# Antibody substitutions at the helical face of a STAS domain

The target was a STAS domain-containing protein from an unclassified Streptomyces: MATSGFLRQALEIGADGSTGRLVLDFSGVIFMDSSGISVLAAARRDAASAGGWIRMASLRAPARRVVEIVGLDTVIPCYPTLSRALLS

The starting antibody Fv was: VH: EVQLVESGGGLVQPGGSLRLSCAASGYTTDFFQGNWVRQAPGKGLEWVGWINAKKKEATYAADFKRRFTFSLDTSKSTAYLQMNSLRAEDTAVYYCAKFTAEENFDTISKLVWGQGTLVTVSS VL: DIQLTQSPSSLSASVGDRVTITCSASQDINYFLNWYQQKPGKAPKVLIYFADTLNSGVPSRFSGSGSGTDFTLTISSLQPEDFATYYCQQIGEYPETFGQGTKVEIK

Predicted complex (target, then binder):
């Protein structure tokens, strides 16, 4: 089953040109399946390999429930708003 | 592949206590969260609760939250179900179940159940 | 709590038949419904999760459909090994709940 709805934006965060620090805005995501979970898991691993991190913002039902059920929120921090993900 | 193995079941008297284990293999402890479900002999399936080991959060079905406690040992990739003040109606096979998610694999999201462990509460 | 009602409670069918089992939820659960197969003395086997996603290793004769409150499990061509009890489960809200089961008997 394919993922429907898409990440509204991905914001790279780095003060000195560092890479691998991303904030992902999920406000436009309305559906998430196993493919979407795989992509996010890979993105976390890539960020960690670069010495960085990723954060998810603005997860909405039902995608938020999927993330909780599979436990992806145990390895990728989740924030209720983009602003909070950027300030943390 | 991810496997779940329950253990710790056995015979216990009413009012007694028992601790069940759910050992997970084939994945990292970072993804450990899951469900406990039980089935009394000849009956249907009943959800006991859910644990998120990393966030240290647990949710219990109402009938269990005063007598049952979930815990986790991340170093062993093992979740525990502590059952206290057991009653005859707690006699059941207890299962753990979880979704798996592994980085970089195209078959990473599947729902896995263990084989179950039998708890018998009888005088 | 969300109540799940399966229909029928039991059925008899022949090898090769198309079998349809329904699960109705007392409120909207989006696509957060799983289907299970259980044989006597065995752990439940996951067939379908998230309403229509086939679990790894499950034969393609099994399919799921529906969203919201009405869900269907279909076995396109019943096989002798499909004799079992089938359960639906909602995982959209706590407490999670199961349907009462549907027993499929082979004639």
């Amino acid at each position: 089953m394919a993922t429907s709805g898409f990440l509204r934006q991905a914001l790279e965060i780095g003060a000195d040109g560092s890479t691998g620090r991303l904030v992902l805005d999920f406000s436009g995501v309305i559906f998430m399946d196993s493919s979407g979970i795989s992509v996010l898991a890979a993105a976390r691993r890539d960020a960690a390999s670069a010495g960085g991190w990723i954060r998810m913002a603005s997860l909405r039902a039902p995608a938020r429930r999927v993330v909780e059920i599979v436990g992806l929120d145990t390895v990728i921090p989740c924030y209720p708003t983009l602003s909070r993900a950027l300030l943390s | 592949e991810v496997q779940l193995v329950e253990s710790g079941g056995g015979l216990v008297q009413p009012g007694g206590s028992l601790r069940l284990s759910c050992a997970a293999s084939g994945y990292t402890t970072d993804f450990f969260q899951g469900n406990w479900v039980r089935q009394a002999p000849g009956k249907g399936l009943e959800w006991v609760g859910w644990i998120n080991a990393k966030k240290k959060e647990a949710t219990y079905a109402a009938d269990f939250k005063r007598r049952f406690t979930f815990s986790l040992d991340t170093s062993k990739s093992t979740a525990y179900l502590q059952m206290n003040s057991l009653r005859a109606e707690d006699t059941a096979v207890y299962y753990c179940a979880k979704f798996t998610a592994e980085e970089n694999f195209d078959t990473i999201s599947k729902l896995v159940w263990g084989q179950g462990t039998l708890v018998t509460v009888s005088s | 709590d969300i109540q799940l009602t399966q229909s029928p409670s039991s059925l008899s069918a022949s090898v090769g038949d198309r079998v349809t089992i329904t699960c109705s939820a007392s409120q909207d659960i989006n696509y957060f419904l799983n289907w299970y197969q259980q044989k006597p003395g065995k752990a439940p086997k996951v067939l379908i999760y998230f309403a229509d996603t086939l679990n790894s290793g499950v034969p393609s004769r099994f399919s799921g459909s529906g969203s919201g409150t009405d869900f269907t499990l279909t076995i396109s061509s019943l096989q002798p090994e499909d004799f079992a009890t089938y359960y639906c489960q909602q995982i959209g809200e706590y407490p999670e709940t199961f349907g009462q089961g549907t027993k499929v008997e082979i004639k």

The site was largely helical, spanning target residues Phe31 to Arg45 and Pro62 to Val75. All structures and binding effects came from computation, not experiment. Antibody residues are labelled heavy or light and numbered sequentially along each chain; unlabelled residues are the target's. Each variant was compared with the parent sequence, the best design up to that point.

## The heavy-chain loops and their light-chain neighbours

The first variant combined heavy F31I, A101I and N104G with light E96W and was predicted to bind more tightly. Heavy Ile31 added Gly71 to its predecessor's contact with Val75, heavy Ile101 reached Ala41, and heavy Gly104 made no lasting contact. Light Trp96 exchanged a salt bridge to Arg65 for packing on Ile69. Added nonpolar contact may have outweighed the lost charge pairing, and all four substitutions were carried forward.

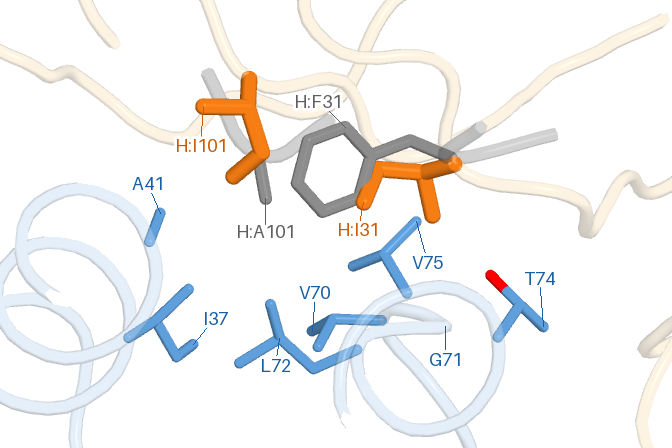
Heavy F31I and A101I near Ala41, Gly71 and Val75, with old side chains gray, new ones orange and target residues blue. In every panel, a dashed line is a polar contact in that particular model; the text follows the consensus of the predictions, so the two can differ.

Heavy K55R with T107P also tightened predicted binding and gave the next parent sequence. Heavy Arg55 paired with Glu68 as lysine had. Heavy Pro107 kept a backbone hydrogen bond to Ser38 and traded threonine's bond to Arg45 for packing on Ala41 and Ala42, a plausible fit for a compact ring against small side chains.

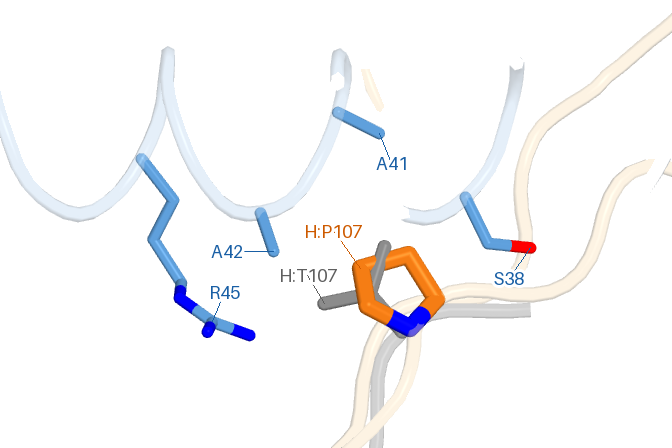
Heavy T107P beside Ser38, Ala41, Ala42 and Arg45.

A variant carrying heavy D30N, N52T and F99Y and light G92Q was predicted to bind far more weakly. It could not be placed reliably, leaving the cause unclear. In the parent, heavy Asn52 had hydrogen-bonded to Asp73 and the Glu68 backbone, and heavy Phe99 had covered Ile69 and Val70.

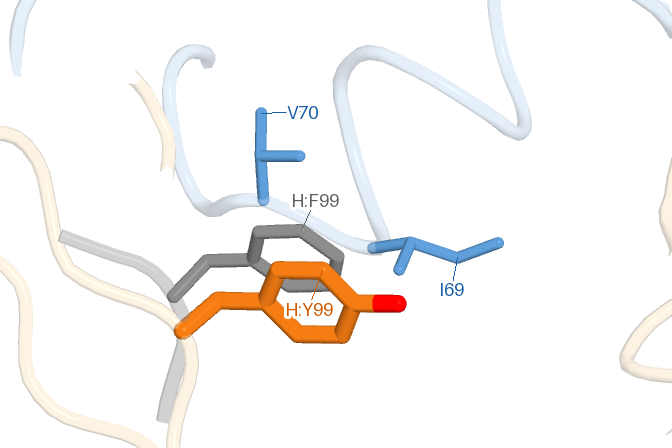
Heavy F99Y with Ile69 and Val70.

With heavy D30T, F99Y and E102N and light I91L, predicted binding was again much weaker. Heavy Tyr99 still lay on Ile69 and Val70, but light Leu91 lost a backbone hydrogen bond to Arg65, and heavy Gln33 lost hold of Val70. F99Y was common to both setbacks, suggesting that a hydroxyl suited this nonpolar patch poorly, although it was never tested alone.

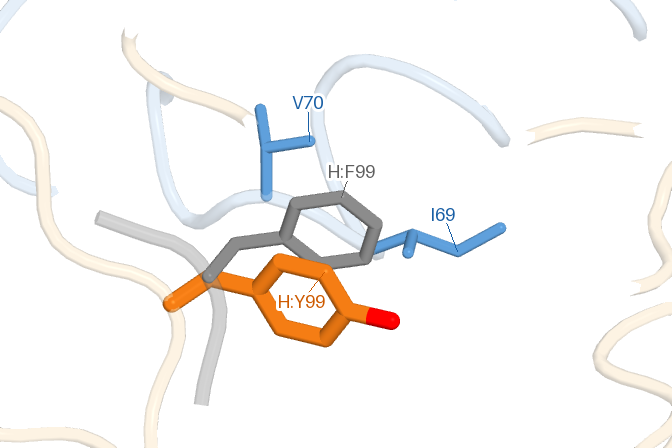
Heavy F99Y against Ile69 and Val70.

Heavy E103F alone was predicted to weaken binding. Glutamate had only grazed Arg45, whereas phenylalanine packed on Ala41 and Arg44. However, heavy Ile101 lost Ala41 and heavy Gln33 lost Val70, so the ring may have displaced more useful contacts.

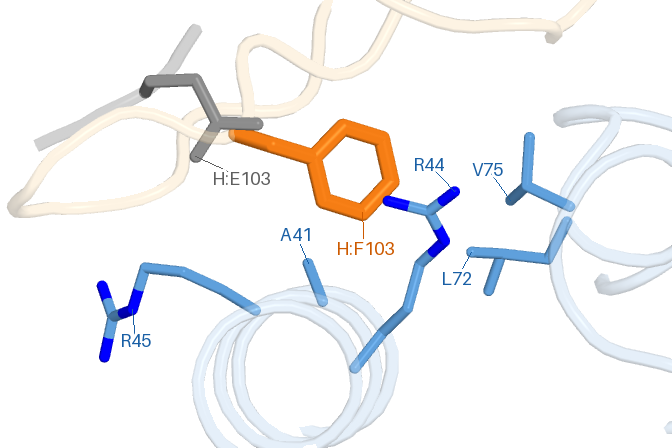
Heavy E103F near Ala41, Arg44 and Arg45.

## The rim and centre of the site

Light Y31F and T53L together gave much weaker predicted binding. Without its hydroxyl, light residue 31 lost the hydrogen bond to the Met32 backbone, along with contact to Pro62. Light Leu53 pressed on Asp33 and Ser34, a polar edge that threonine had only brushed. Either change could have been responsible.

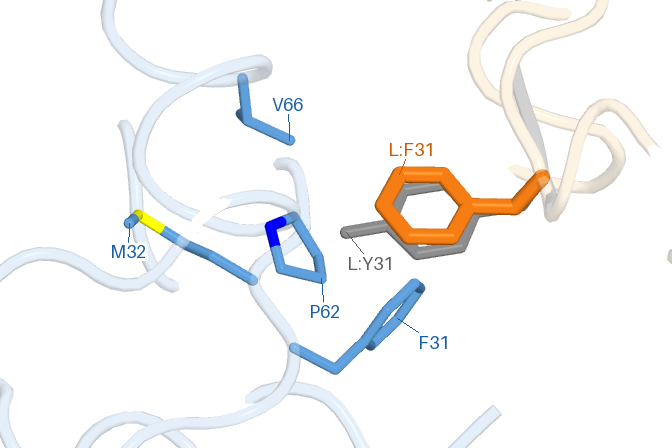
Light Y31F beside Phe31, Met32, Pro62 and Val66.

The combination of heavy Q33N with light N30S, T53S and W96F was expected to bind far more weakly. No dependable complex emerged. Shorter side chains might have missed heavy Gln33's bonds to the Ile69 and Val70 backbone or light Trp96's packing on Ile69.

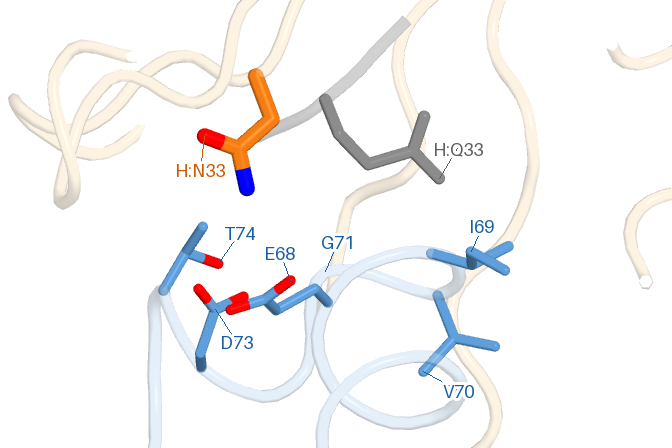
Heavy Q33N near Ile69, Val70 and Gly71.

Heavy K54G with light Y94F left predicted binding about the same, and the parent was retained. Heavy residue 54 gave up packing on Asp73, and light residue 94 its hydrogen bond and packing with Arg65. These contacts seemed dispensable, though new packing of heavy Thr29 on Val75 may have compensated.

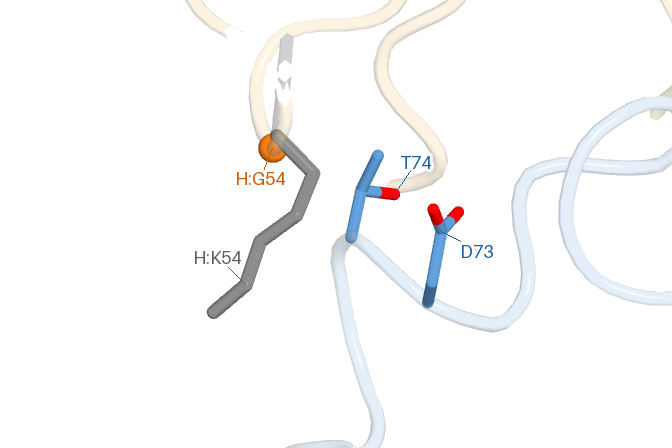
Heavy K54G beside Asp73 and Thr74.

The single substitution heavy S109L was predicted to bind more tightly and entered the parent sequence. Serine had packed only on Ile37, while leucine reached both Ile37 and Val70. Bridging these hydrophobic side chains probably outweighed the loss of light Phe50's contact with Ile69 and light Ile91's backbone bond to Arg65.

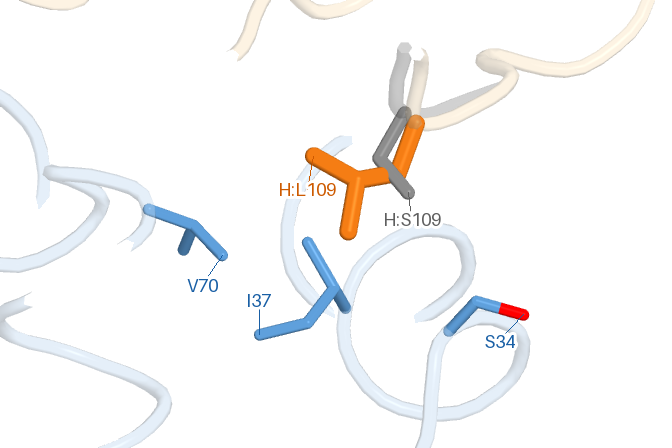
Heavy S109L with Ser34, Ile37 and Val70.

Predicted binding became far weaker with heavy Q33E and light T53L. Heavy Glu33 kept Gly71 but lost Val70, and its charge may have been unwelcome near backbone carbonyls. Light Leu53 again lay on Asp33 and Ser34, making it a suspect in both variants that carried it.

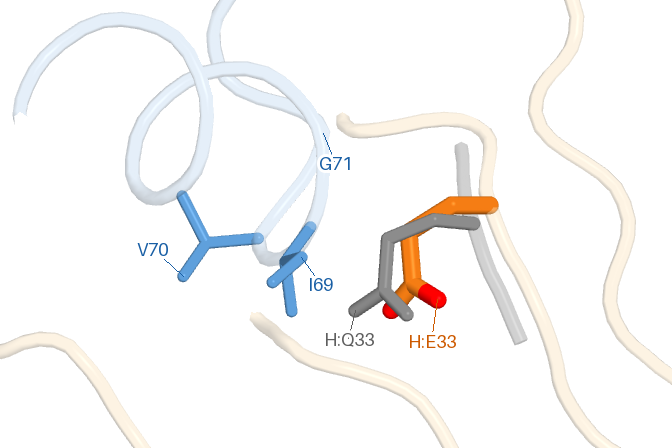
Heavy Q33E beside Ile69, Val70 and Gly71.

Light Y31M made no appreciable difference to predicted binding and was not kept. Methionine retained packing on Phe31 but lost Val66 and the bond to Met32. That bond therefore appeared inessential, which cast further suspicion on light T53L in the earlier pairing with Y31F.

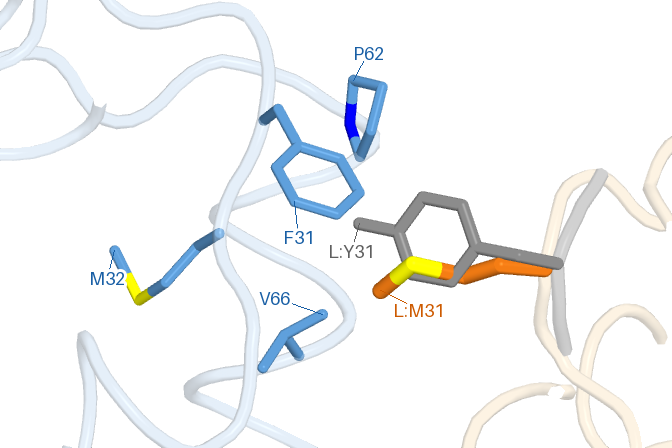
Light Y31M near Phe31, Met32 and Val66.

## Contacts along Arg65 to Thr74 and the facing helix

Heavy N52V, F99V and E103N with light N30I produced a variant predicted to bind more weakly. Heavy Val52 could not reproduce asparagine's bonds to Glu68 and Asp73, heavy Val99 lost Ile69, and heavy Phe32 let go of Thr74. New packing of light Ile30 on Pro62 and a salt bridge from heavy Arg55 to Asp73 apparently did not compensate.

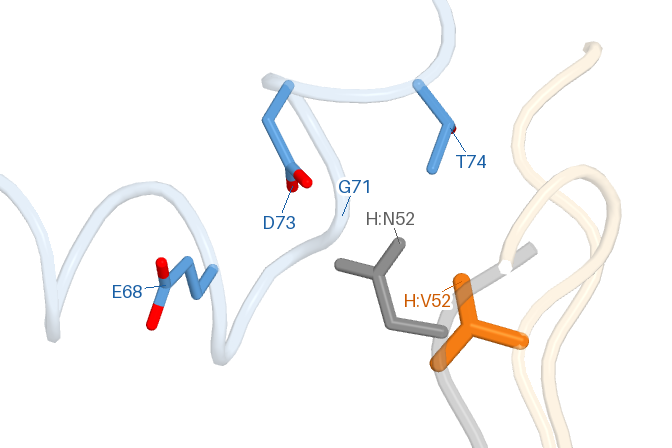
Heavy N52V near Glu68, Asp73 and Thr74.

For heavy N52G and I101L with light F50Y and G92T, the prediction was much weaker binding. The binding mode was too uncertain to assign a cause. The variant had removed the amide of heavy Asn52 and added a hydroxyl to light Phe50, which had rested on nonpolar Val66 and Val70.

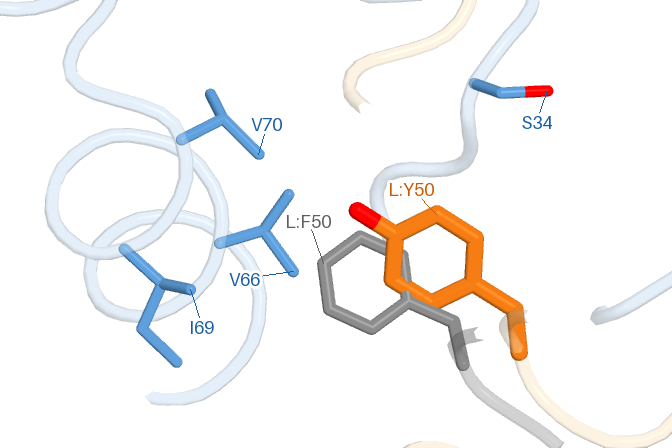
Light F50Y, overlaid on the parent's pose, near Val66, Ile69 and Val70.

Heavy I101Y and P107Y, joined by light Y49W and I91L, were predicted to weaken binding. Heavy Tyr101 reached beyond Ala41 to Ile37, Val70 and Leu72, hydrogen-bonding to the backbone of the latter two, while heavy Tyr107 kept proline's contacts. Yet heavy Phe32 lost Thr74 and heavy Gln33 lost Val70, suggesting that the added bulk shifted the neighbouring loop.

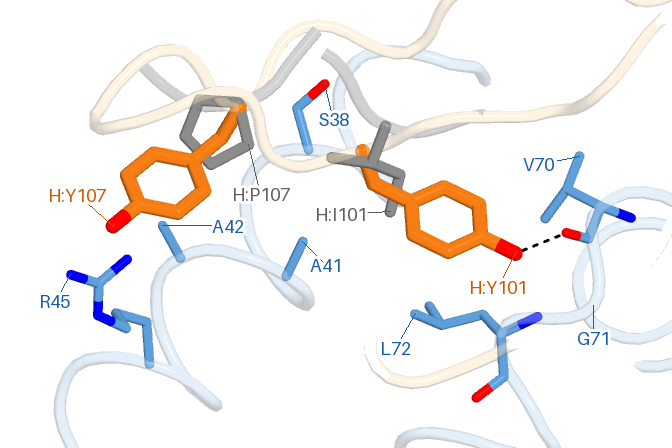
Heavy I101Y and P107Y with Ser38, Ala41, Arg45, Val70 and Leu72.

The variant with heavy A53L, I108V and L109T and light G92P was expected to bind much more weakly. Its position on the target was unresolved. Heavy Thr109 may have been too short to span Ile37 and Val70, and proline may have distorted the backbone through which light Gly92 bonded to Arg65.

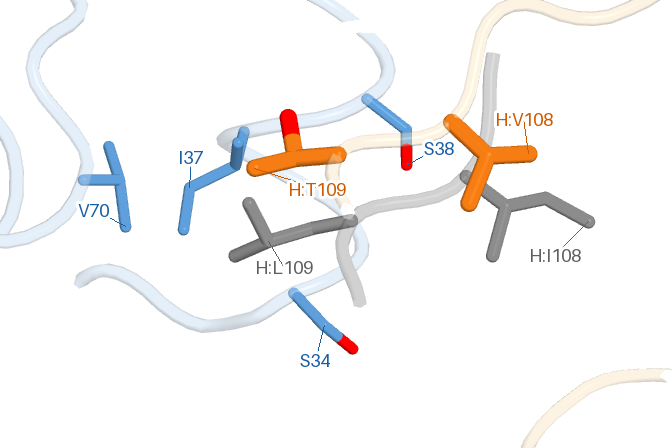
Heavy L109T and I108V near Ile37, Ser38 and Val70.

Light G92N alone left predicted binding essentially unchanged and was not adopted. Asparagine preserved the backbone bond to Arg65, so glycine was not strictly required.

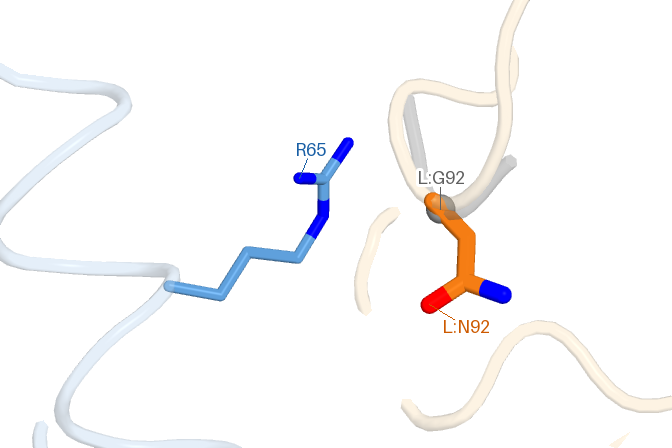
Light G92N beside Arg65.

## The interface as a whole

The best design carried heavy F31I, K55R, A101I, N104G, T107P and S109L and light E96W. It was predicted to bind far more tightly than the starting antibody, with moderate confidence in the interface.

Its sequence was: VH: EVQLVESGGGLVQPGGSLRLSCAASGYTTDIFQGNWVRQAPGKGLEWVGWINAKRKEATYAADFKRRFTFSLDTSKSTAYLQMNSLRAEDTAVYYCAKFTIEEGFDPILKLVWGQGTLVTVSS VL: DIQLTQSPSSLSASVGDRVTITCSASQDINYFLNWYQQKPGKAPKVLIYFADTLNSGVPSRFSGSGSGTDFTLTISSLQPEDFATYYCQQIGEYPWTFGQGTKVEIK

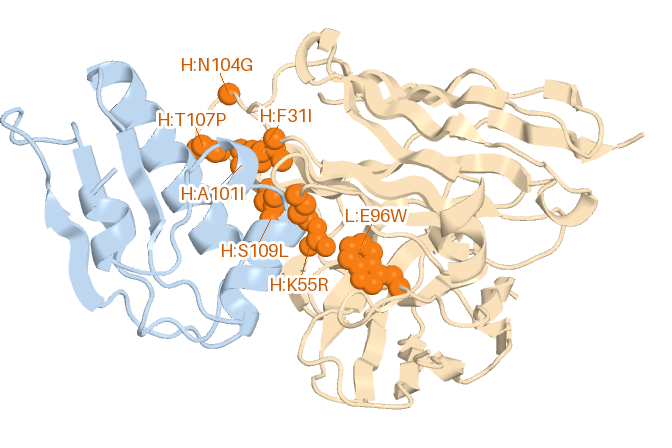
The final complex, with the target pale blue, the antibody pale orange and side chains differing from the start as orange spheres.

The predictions favored hydrophobic coverage of Val66, Ile69 and Val70 by aromatic rings, notably heavy Phe99 and light Phe32, Phe50 and Trp96. Aliphatic side chains suited the flanks: heavy Ile31 on Val75, heavy Ile101 and Pro107 on Ala41, and heavy Leu109, the only gain shown in isolation, between Ile37 and Val70. Neutral amides were preferred at heavy 33, beside Val70 and Gly71, and heavy 52, bonding to Glu68 and Asp73. Light 31 and 92 each tolerated a replacement.

The models disfavored phenylalanine at heavy 103 and, on evidence from combined substitutions only, tyrosine at heavy 99, glutamate at heavy 33 and leucine at light 53. Extra contacts tended not to help when they came at the cost of the heavy chain's hold on Val70 and Thr74.